The binder covered a surface made mostly of loops on its target, a DUF4325 domain-containing protein. There, tyrosines, prolines and glycines offered places for nonpolar side chains to rest, and arginines supplied positive charge. Every structure and outcome described here came from computation, and none was measured in an experiment.

The target sequence was: MAVQKVLNIAKDFSRYPAGRVVTDGPYSGQGFREEFLVPAMEAGEKFTIDLDGTRGYGSSFLEEAFGGLVREGYSSEKILSLLTFQTNDESLIIEIREYIKDA

The starting design, a helical minibinder of 91 residues, was: SKEEFSEELEELLEEAKEDMKKAMDMLDELADEVDEDEVDEAIEALMELAEKEGSKEAPEKIRKFKEDNEDFNKDAFFLFAFMILFKLAKQ

Co-folded model of the target and the binder:
């Protein structure tokens, strides 16, 4: 029986998720993937990712975080089976899903 | 005004050198004070700060941001400004 976990990016990571790689800043897409997403994939746990509460998101951040999971070797189907997204901006969900599918 | 933004950005940079999380809170406060029609002035103030700090790469990144974001909004700018302040604080 899976227990739903919620990862709130603004609270658990940063209100300023910005940049692609760790040399771009302390809260980059690479950093988020490595700190939160890879461990979640390895644990096989279902997560709801709450996208609200940040200053916003750049495409490089989202592509590196989520498209980067595919490049790490996780299948798009596995990623989408484990990650659910919550946001008042549904266009973010569309964009993230495209990065996961097209990586 | 650009002068006011320059003063606030200088304070932000000094705080970023000591406490990035506190600098982030200060950046949020600045974002609440800047209207969308003031973003161009804030960009110019950020450029002046980068030049004053002797950055070799930040001015070009700022010019590229302006070119790529002709209709940019306030939030895009403040995400970008956070990255620039981080790099200036670390040089």
């Amino acid at each position: 029986m899976a227990v739903q976990k919620v990862l709130n990016i603004a609270k658990d990571f940063s209100r300023y998720p910005a940049g692609r790689v760790v040399t771009d800043g302390p809260y980059s897409g690479q950093g988020f993937r490595e700190e939160f997403l890879v461990p979640a994939m390895e644990a096989g746990e279902k997560f709801t990712i709450d996208l609200d509460g940040t200053r916003g998101y750049g495409s490089s951040f989202l592509e590196e975080a989520f498209g980067g999971l595919v490049r790490e070797g996780y299948s798009s189907e596995k990623i989408l089976s484990l990650l659910t997204f919550q946001t008042n901006d549904e266009s973010l969900i569309i964009e993230i899903r495209e990065y996961i599918k097209d990586a | 005004s650009k002068e006011e933004f320059s003063e606030e950005l200088e304070e932000l940079l000094e705080e970023a050198k000591e406490d990035m999380k506190k600098a982030m809170d200060m950046l949020d406060e600045l974002a609440d004070e800047v209207d969308e029609d003031e973003v161009d002035e804030a960009i110019e103030a950020l450029m002046e700060l980068a030049e004053k700090e002797g950055s070799k790469e930040a001015p070009e990144k700022i010019r590229k941001f302006k070119e790529d974001n002709e209709d940019f909004n306030k939030d895009a700018f403040f995400l970008f400004a956070f990255m620039i302040l981080f790099k200036l604080a670390k040089q």

Helices 2 and 5 of the binder formed the interface. On helix 2, M24 and L27 lay against target Y16, D25 formed a salt bridge with target R15, and D28 paired with target R15 and R55 while hydrogen bonding to Y16. On helix 5, D75 and F78 met target R55, and L79 sat among target Y16, P17, R55, G56 and Y57. Farther along, F82 touched target Y16, P26 and Y27, M83 touched target A18, F86 covered target D24 to P26, and K87 hydrogen bonded to the backbone of target T23. All mutations were in the binder, and each set was made on, and compared with, the best design so far, called the working design.

The predicted affinity class for K21Q/D75F/M83L was severely compromised. Binder K21 had only grazed target Y27, and M83 had rested on target A18, but D75 had made a salt bridge to target R55, which phenylalanine cannot do. That loss may have mattered, although no reliable complex emerged to confirm it. The starting sequence remained the working design.

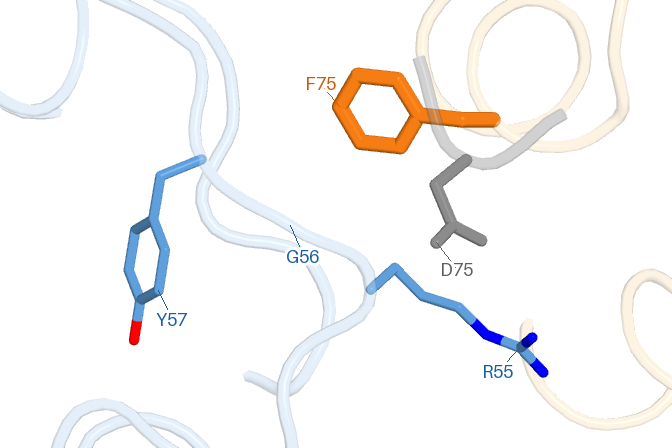
Binder D75F is shown beside target R55, G56 and Y57, with the old side chain gray, the new one orange and the target's residues blue. In every panel, a dashed line is a polar contact in that particular model; some don't hold up in repeat predictions, and the text doesn't count them.

A31F/F78T/F82Y, applied to this binder, yielded a far looser binder in prediction, with no dependable placement on the target. Near target R55, the mutations put a ring where A31 had scarcely reached and removed the ring of F78. They also added a hydroxyl to F82 among target Y16, P26 and Y27. Any of these could have upset the fit.

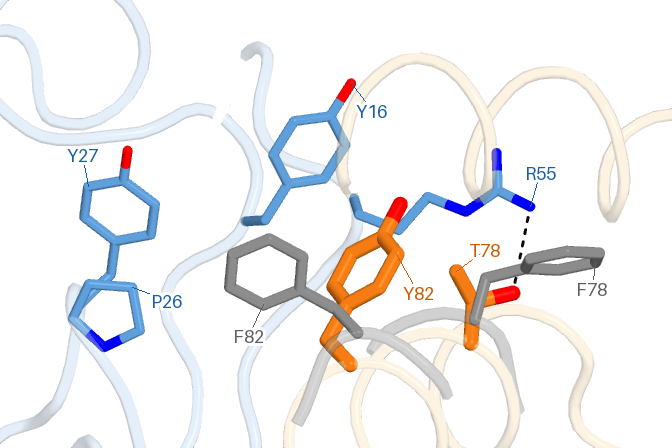
Binder F82Y and F78T are shown with target Y16, P26, Y27 and R55.

The I43L/E70P/F86W variant probably bound the target better, according to the calculation. Tryptophan covered target D24, G25 and P26 just as phenylalanine had, and its broader ring may suit a stretch where glycine leaves the backbone exposed. Binder positions 43, in helix 3, and 70, in a loop, made no lasting target contact before or after, but could have contributed through the fold. All three mutations entered the working design.

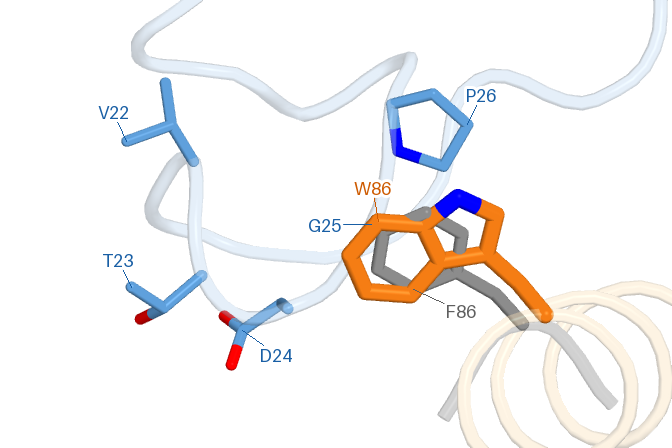
Binder F86W is shown along target V22 to P26.

For M24F/L27I/K87R, the computed call was far worse. In the working design, flexible M24 lay against target R15, Y16 and Y27, with L27 also on target Y16 and K87 at the backbone of target T23. A rigid ring and a beta-branched isoleucine may have fitted poorly around that tyrosine, but the modelled complex was too uncertain to tell.

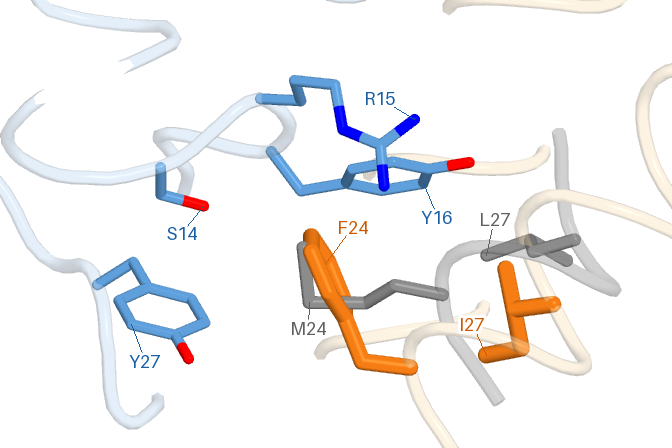
Binder M24F and L27I appear with target S14, R15, Y16 and Y27.

Taken as a whole, the M24L/D28N variant was expected to bind far less tightly than the working design, and it found no convincing position on the target. Asparagine is close to aspartate in shape but lacks the charge that had paired D28 with target R15 and R55. That was a plausible cause, though branching at binder position 24 could also have hurt.

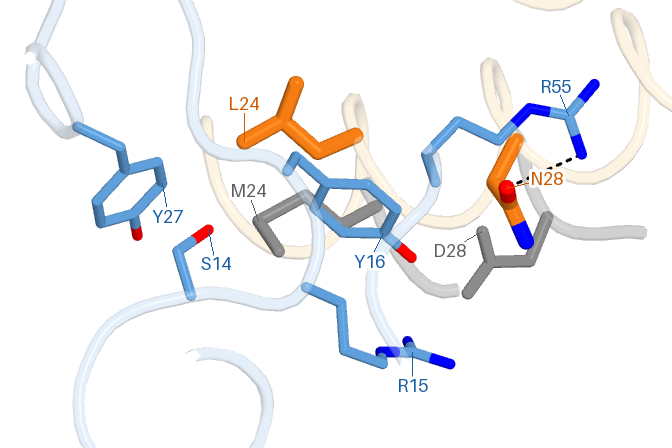
Binder D28N and M24L appear with target R15, Y16, Y27 and R55.

Predicted affinity for D25A/L27F/L79I was badly compromised. Alanine gave up the salt bridge to target R15, while F27 stayed on target Y16. Isoleucine, which branches nearer the backbone than leucine, kept target A18, R55 and G56 but lost Y16, P17 and Y57. Binder F78 also left target R55, and a new contact between W86 and target T23 evidently did not compensate.

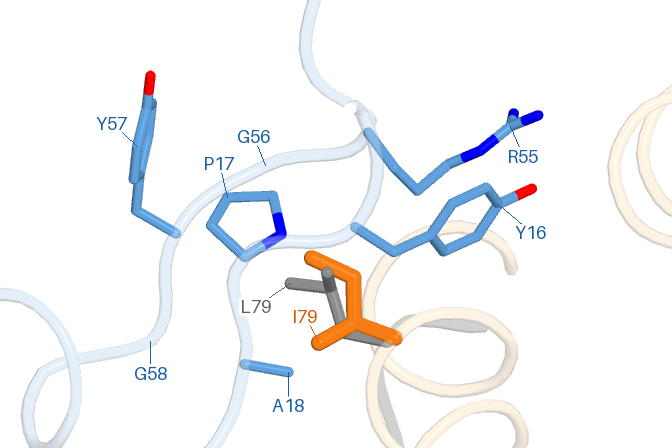
Binder L79I is drawn among target Y16 to A18 and R55 to G58.

Applied to the working design, D75L/L79V yielded a much looser modelled binder. Leucine removed the charge facing target R55, and valine shortened the side chain that had spanned the target's Y16 and R55 loops. Both changes plausibly weakened the same region, although no trustworthy structure was obtained.

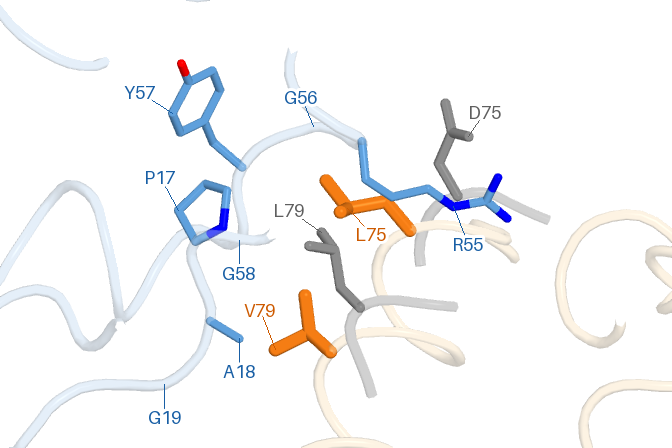
Binder L79V and D75L are drawn with target P17 to G19 and R55 to G58.

The L79F/F82M/M83I variant probably bound far worse, as modelled. Of leucine's partners, F79 retained only target A18 and R55. M82 kept only target Y27, and I83 met target D24 in place of A18 and G19. Binder D25 and F78 gained contact with target Y16, but L27 lost it, and M24 left target R15 and Y27. Such widespread changes suggested that the binder had shifted in its seat.

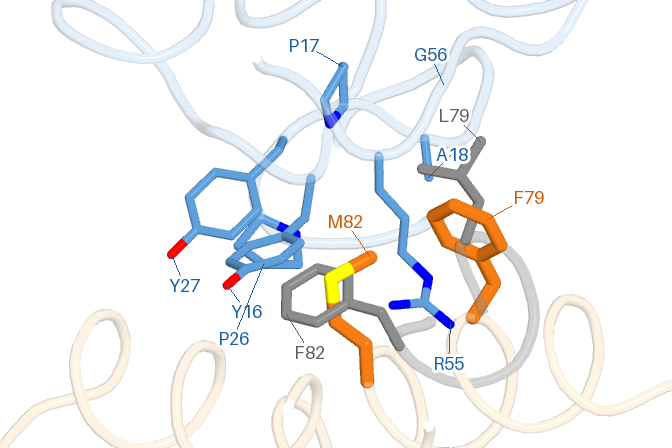
Binder L79F and F82M are shown with target Y16, A18, Y27 and R55.

The predicted call on D75E/F78L/L79Y was far worse, and the bound arrangement was unresolved. All three original residues had touched target R55. Glutamate kept the charge but lengthened its reach, leucine removed a flat ring, and tyrosine brought bulk and a hydroxyl between the target loops, where room may have been limited.

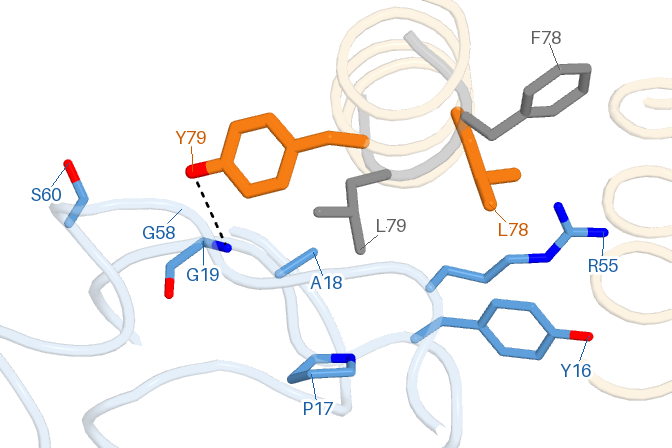
Binder L79Y and F78L are shown near target Y16 to G19 and R55.

On the computed evidence, the D25E/F82L variant may well have bound as tightly as the working design. E25 lost the salt bridge to target R15, a residue that binder M24 also left. L82 held target Y16 and Y27 but not P26, while M83 and K87 gained contact with target D24. Either the lost contacts were dispensable or the gains offset them. Neither mutation was carried forward.

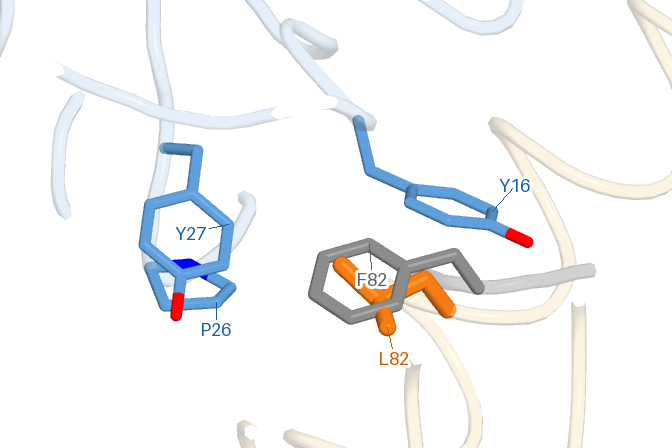
Binder F82L appears beside target Y16, P26 and Y27.

For A31R/L79M/K87A, expected affinity was severely compromised. Where alanine had hardly reached target R55, R31 pressed a like charge against it, and binder D75 and F78 both lost their hold on that arginine. Repulsion was a reasonable explanation, but M79 also let go of target G56 and Y57, and A87 lost the hydrogen bond to target T23.

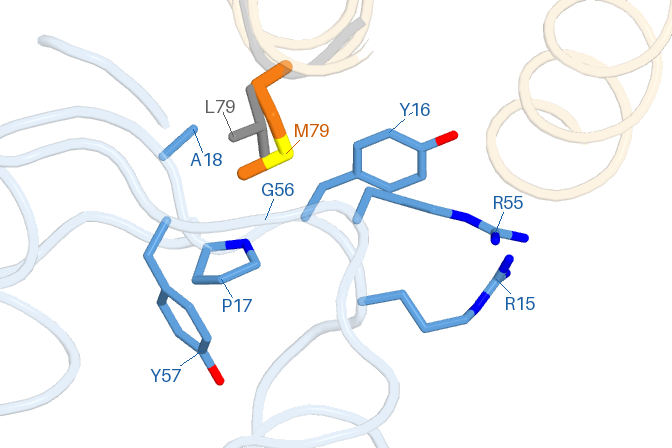
Binder L79M appears among target R15 to A18 and R55 to Y57.

Introducing D75W/F78T/W86T yielded a far looser binder by calculation, with no credible docked structure. Target R55 was denied both the charge of D75 and the ring of F78. Threonine was also probably too small to cover target D24, G25 and P26 as W86 had.

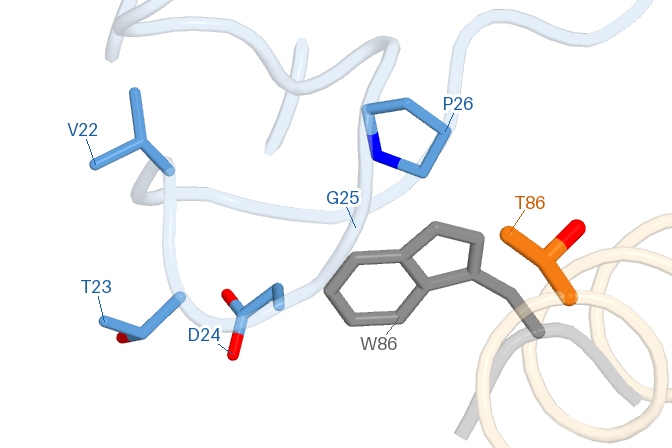
Binder W86T is drawn along target V22 to P26.

The L79F/F82W variant was predicted to bind the target much worse. Both mutations enlarged side chains that had shared target Y16 from about one helical turn apart. Crowding was a likely explanation, since a nonpolar side chain must also match the available space, but the new contacts could not be established.

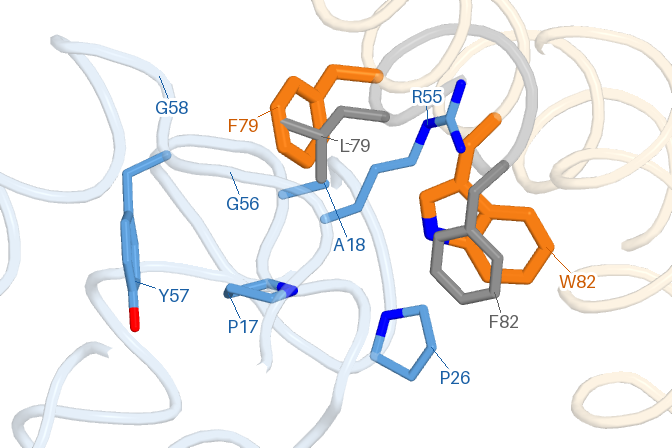
Binder L79F and F82W are drawn with target P17, A18, P26 and R55 to G58.

For D28F/L79Q, the modelled call was far worse, and no clear binding mode emerged. Phenylalanine replaced the acid that had joined target R15 and R55, while glutamine put a polar amide where leucine had nestled against target Y16 and P17. Each site seemed to receive the wrong kind of chemistry.

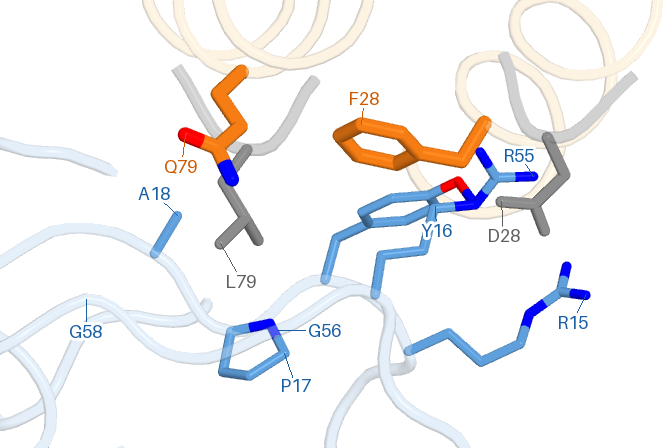
Binder L79Q and D28F are shown with target R15 to A18, R55 and G56.

Taken together, M24Q/D75E/F78N gave a variant expected to bind far less tightly than the working design. Q24 left target R15, stayed on Y16 and Y27, and hydrogen bonded to the latter. E75 touched target G56 instead of pairing with R55, and N78 only brushed target Y16 and R55. Binder D28 gained backbone hydrogen bonds to those same residues, while L79 lost target P17. The behaviour of E75 suggested that an acid's reach matters along with its charge.

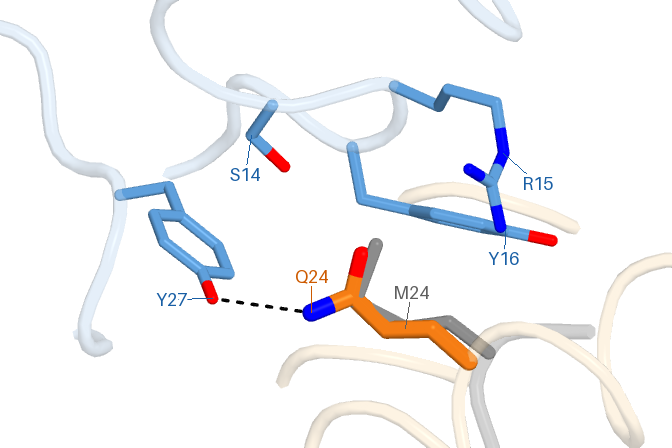
Binder M24Q is shown beside target S14, R15, Y16 and Y27.

Computed affinity for F78V/F82L/W86H was heavily compromised, and the binder could not be placed with confidence. F82L had been tolerated alongside D25E, so suspicion fell more on the other mutations. Valine offered target R55 less surface than phenylalanine had, and histidine offered target D24 to P26 a smaller, more polar ring than tryptophan.

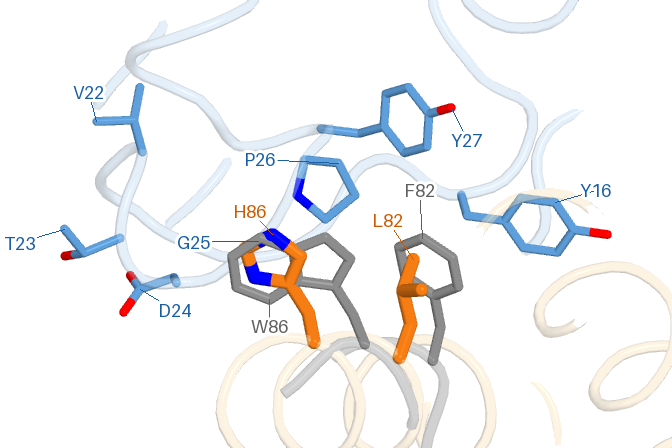
Binder W86H and F82L appear with target Y16 and V22 to Y27.

F82Y/M83Y, applied to the working design, yielded a far looser predicted binder. The added hydroxyl at position 82 may have lacked a partner among target Y16, P26 and Y27, and a rigid ring may not have fitted where M83 met target A18 and G19. Without a reliable complex, neither idea could be checked.

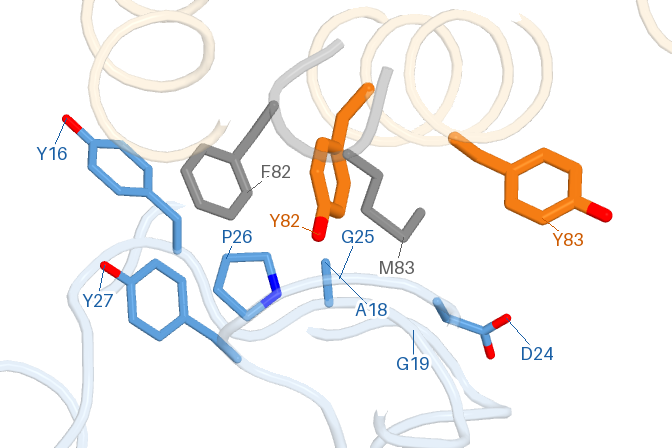
Binder F82Y and M83Y appear with target Y16, A18, G19, P26 and Y27.

The F78E/L79K/K87R variant probably bound far worse, by computation, and had no settled position on the target. Glutamate could in principle have paired with target R55, but it cost the ring of F78. Lysine brought a positive charge into leucine's snug site beside that same arginine, which was likely unfavorable. R87 kept the charge of the lysine at target T23, and its own effect could not be separated.

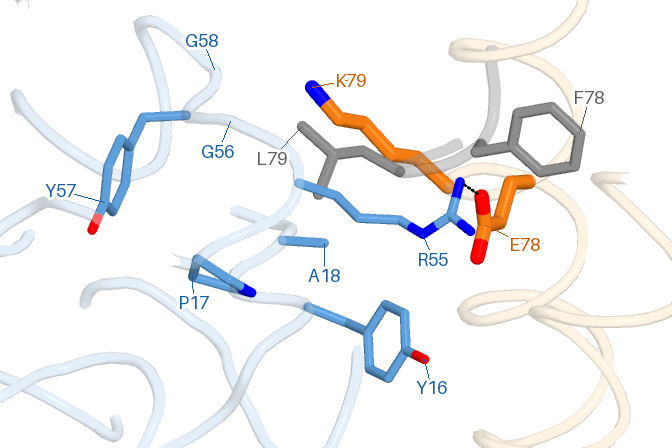
Binder L79K and F78E are drawn with target Y16 to A18 and R55 to G58.

For M24E/M26P, the predicted call was better. Methionine had simply lain against target R15, Y16 and Y27. Glutamate still touched target R15 and Y16, and it added a salt bridge to R15 and a hydrogen bond to target S14. Binder K21 now rested on target Y27 and hydrogen bonded to the backbone of target F13, and D28 gained a backbone hydrogen bond to target Y16. This polar network plausibly explained the gain. Binder position 26 had no persistent target contact before or after, but proline can bend a helix and may have helped position its neighbors. Both mutations were kept.

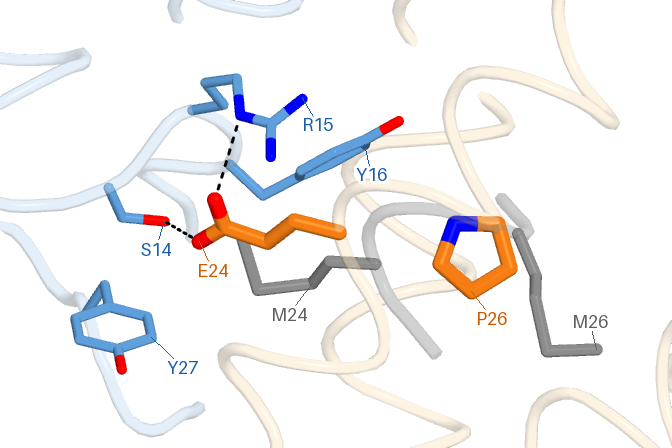
Binder M24E and M26P are drawn with target S14, R15, Y16 and Y27.

The best design overall carried M24E/M26P/I43L/E70P/F86W and was predicted to bind far better than the start, with a confidently modelled interface. Its sequence was: SKEEFSEELEELLEEAKEDMKKAEDPLDELADEVDEDEVDEALEALMELAEKEGSKEAPEKIRKFKEDNPDFNKDAFFLFAFMILWKLAKQ

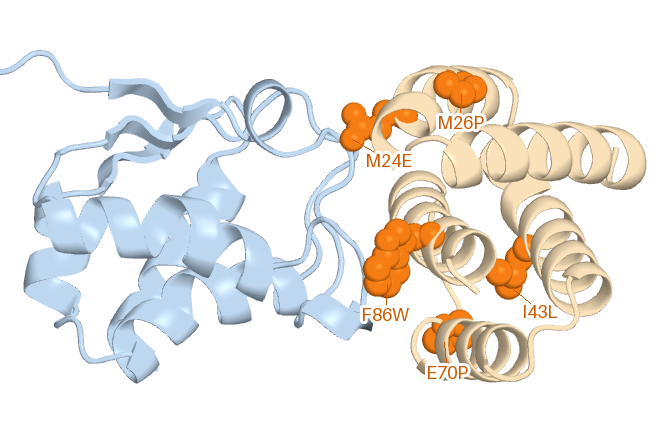
The whole final complex is shown with the target pale blue, the binder pale orange and the side chains that differ from the start as orange spheres.

The predictions favored a binder that met the target's arginines with acids and its loops with closely fitted nonpolar side chains, although mutations always came in groups, so each position's role remained an inference. The favored acids were E24 and D25 at target R15, D28 between target R15 and R55, and the short D75 at target R55, with the D25 salt bridge seeming the most dispensable. Leucine was preferred at binder position 79, between the target loops, since every design that replaced it fared far worse. Around it, the predictions favored L27 on target Y16, the ring of F78 on target R55, phenylalanine or perhaps leucine at 82 against target Y16 and Y27, and flexible M83 at target A18. The broad ring of W86 over target T23 to P26, and the bonds from K21 and K87 to the target backbone, completed the interface. The changes to avoid, on these predictions, were removing the charge at binder 28 or 75, adding positive charge near target R55, reshaping L79, shrinking the rings at 78 or 86, and enlarging the side chains at 82 or 83.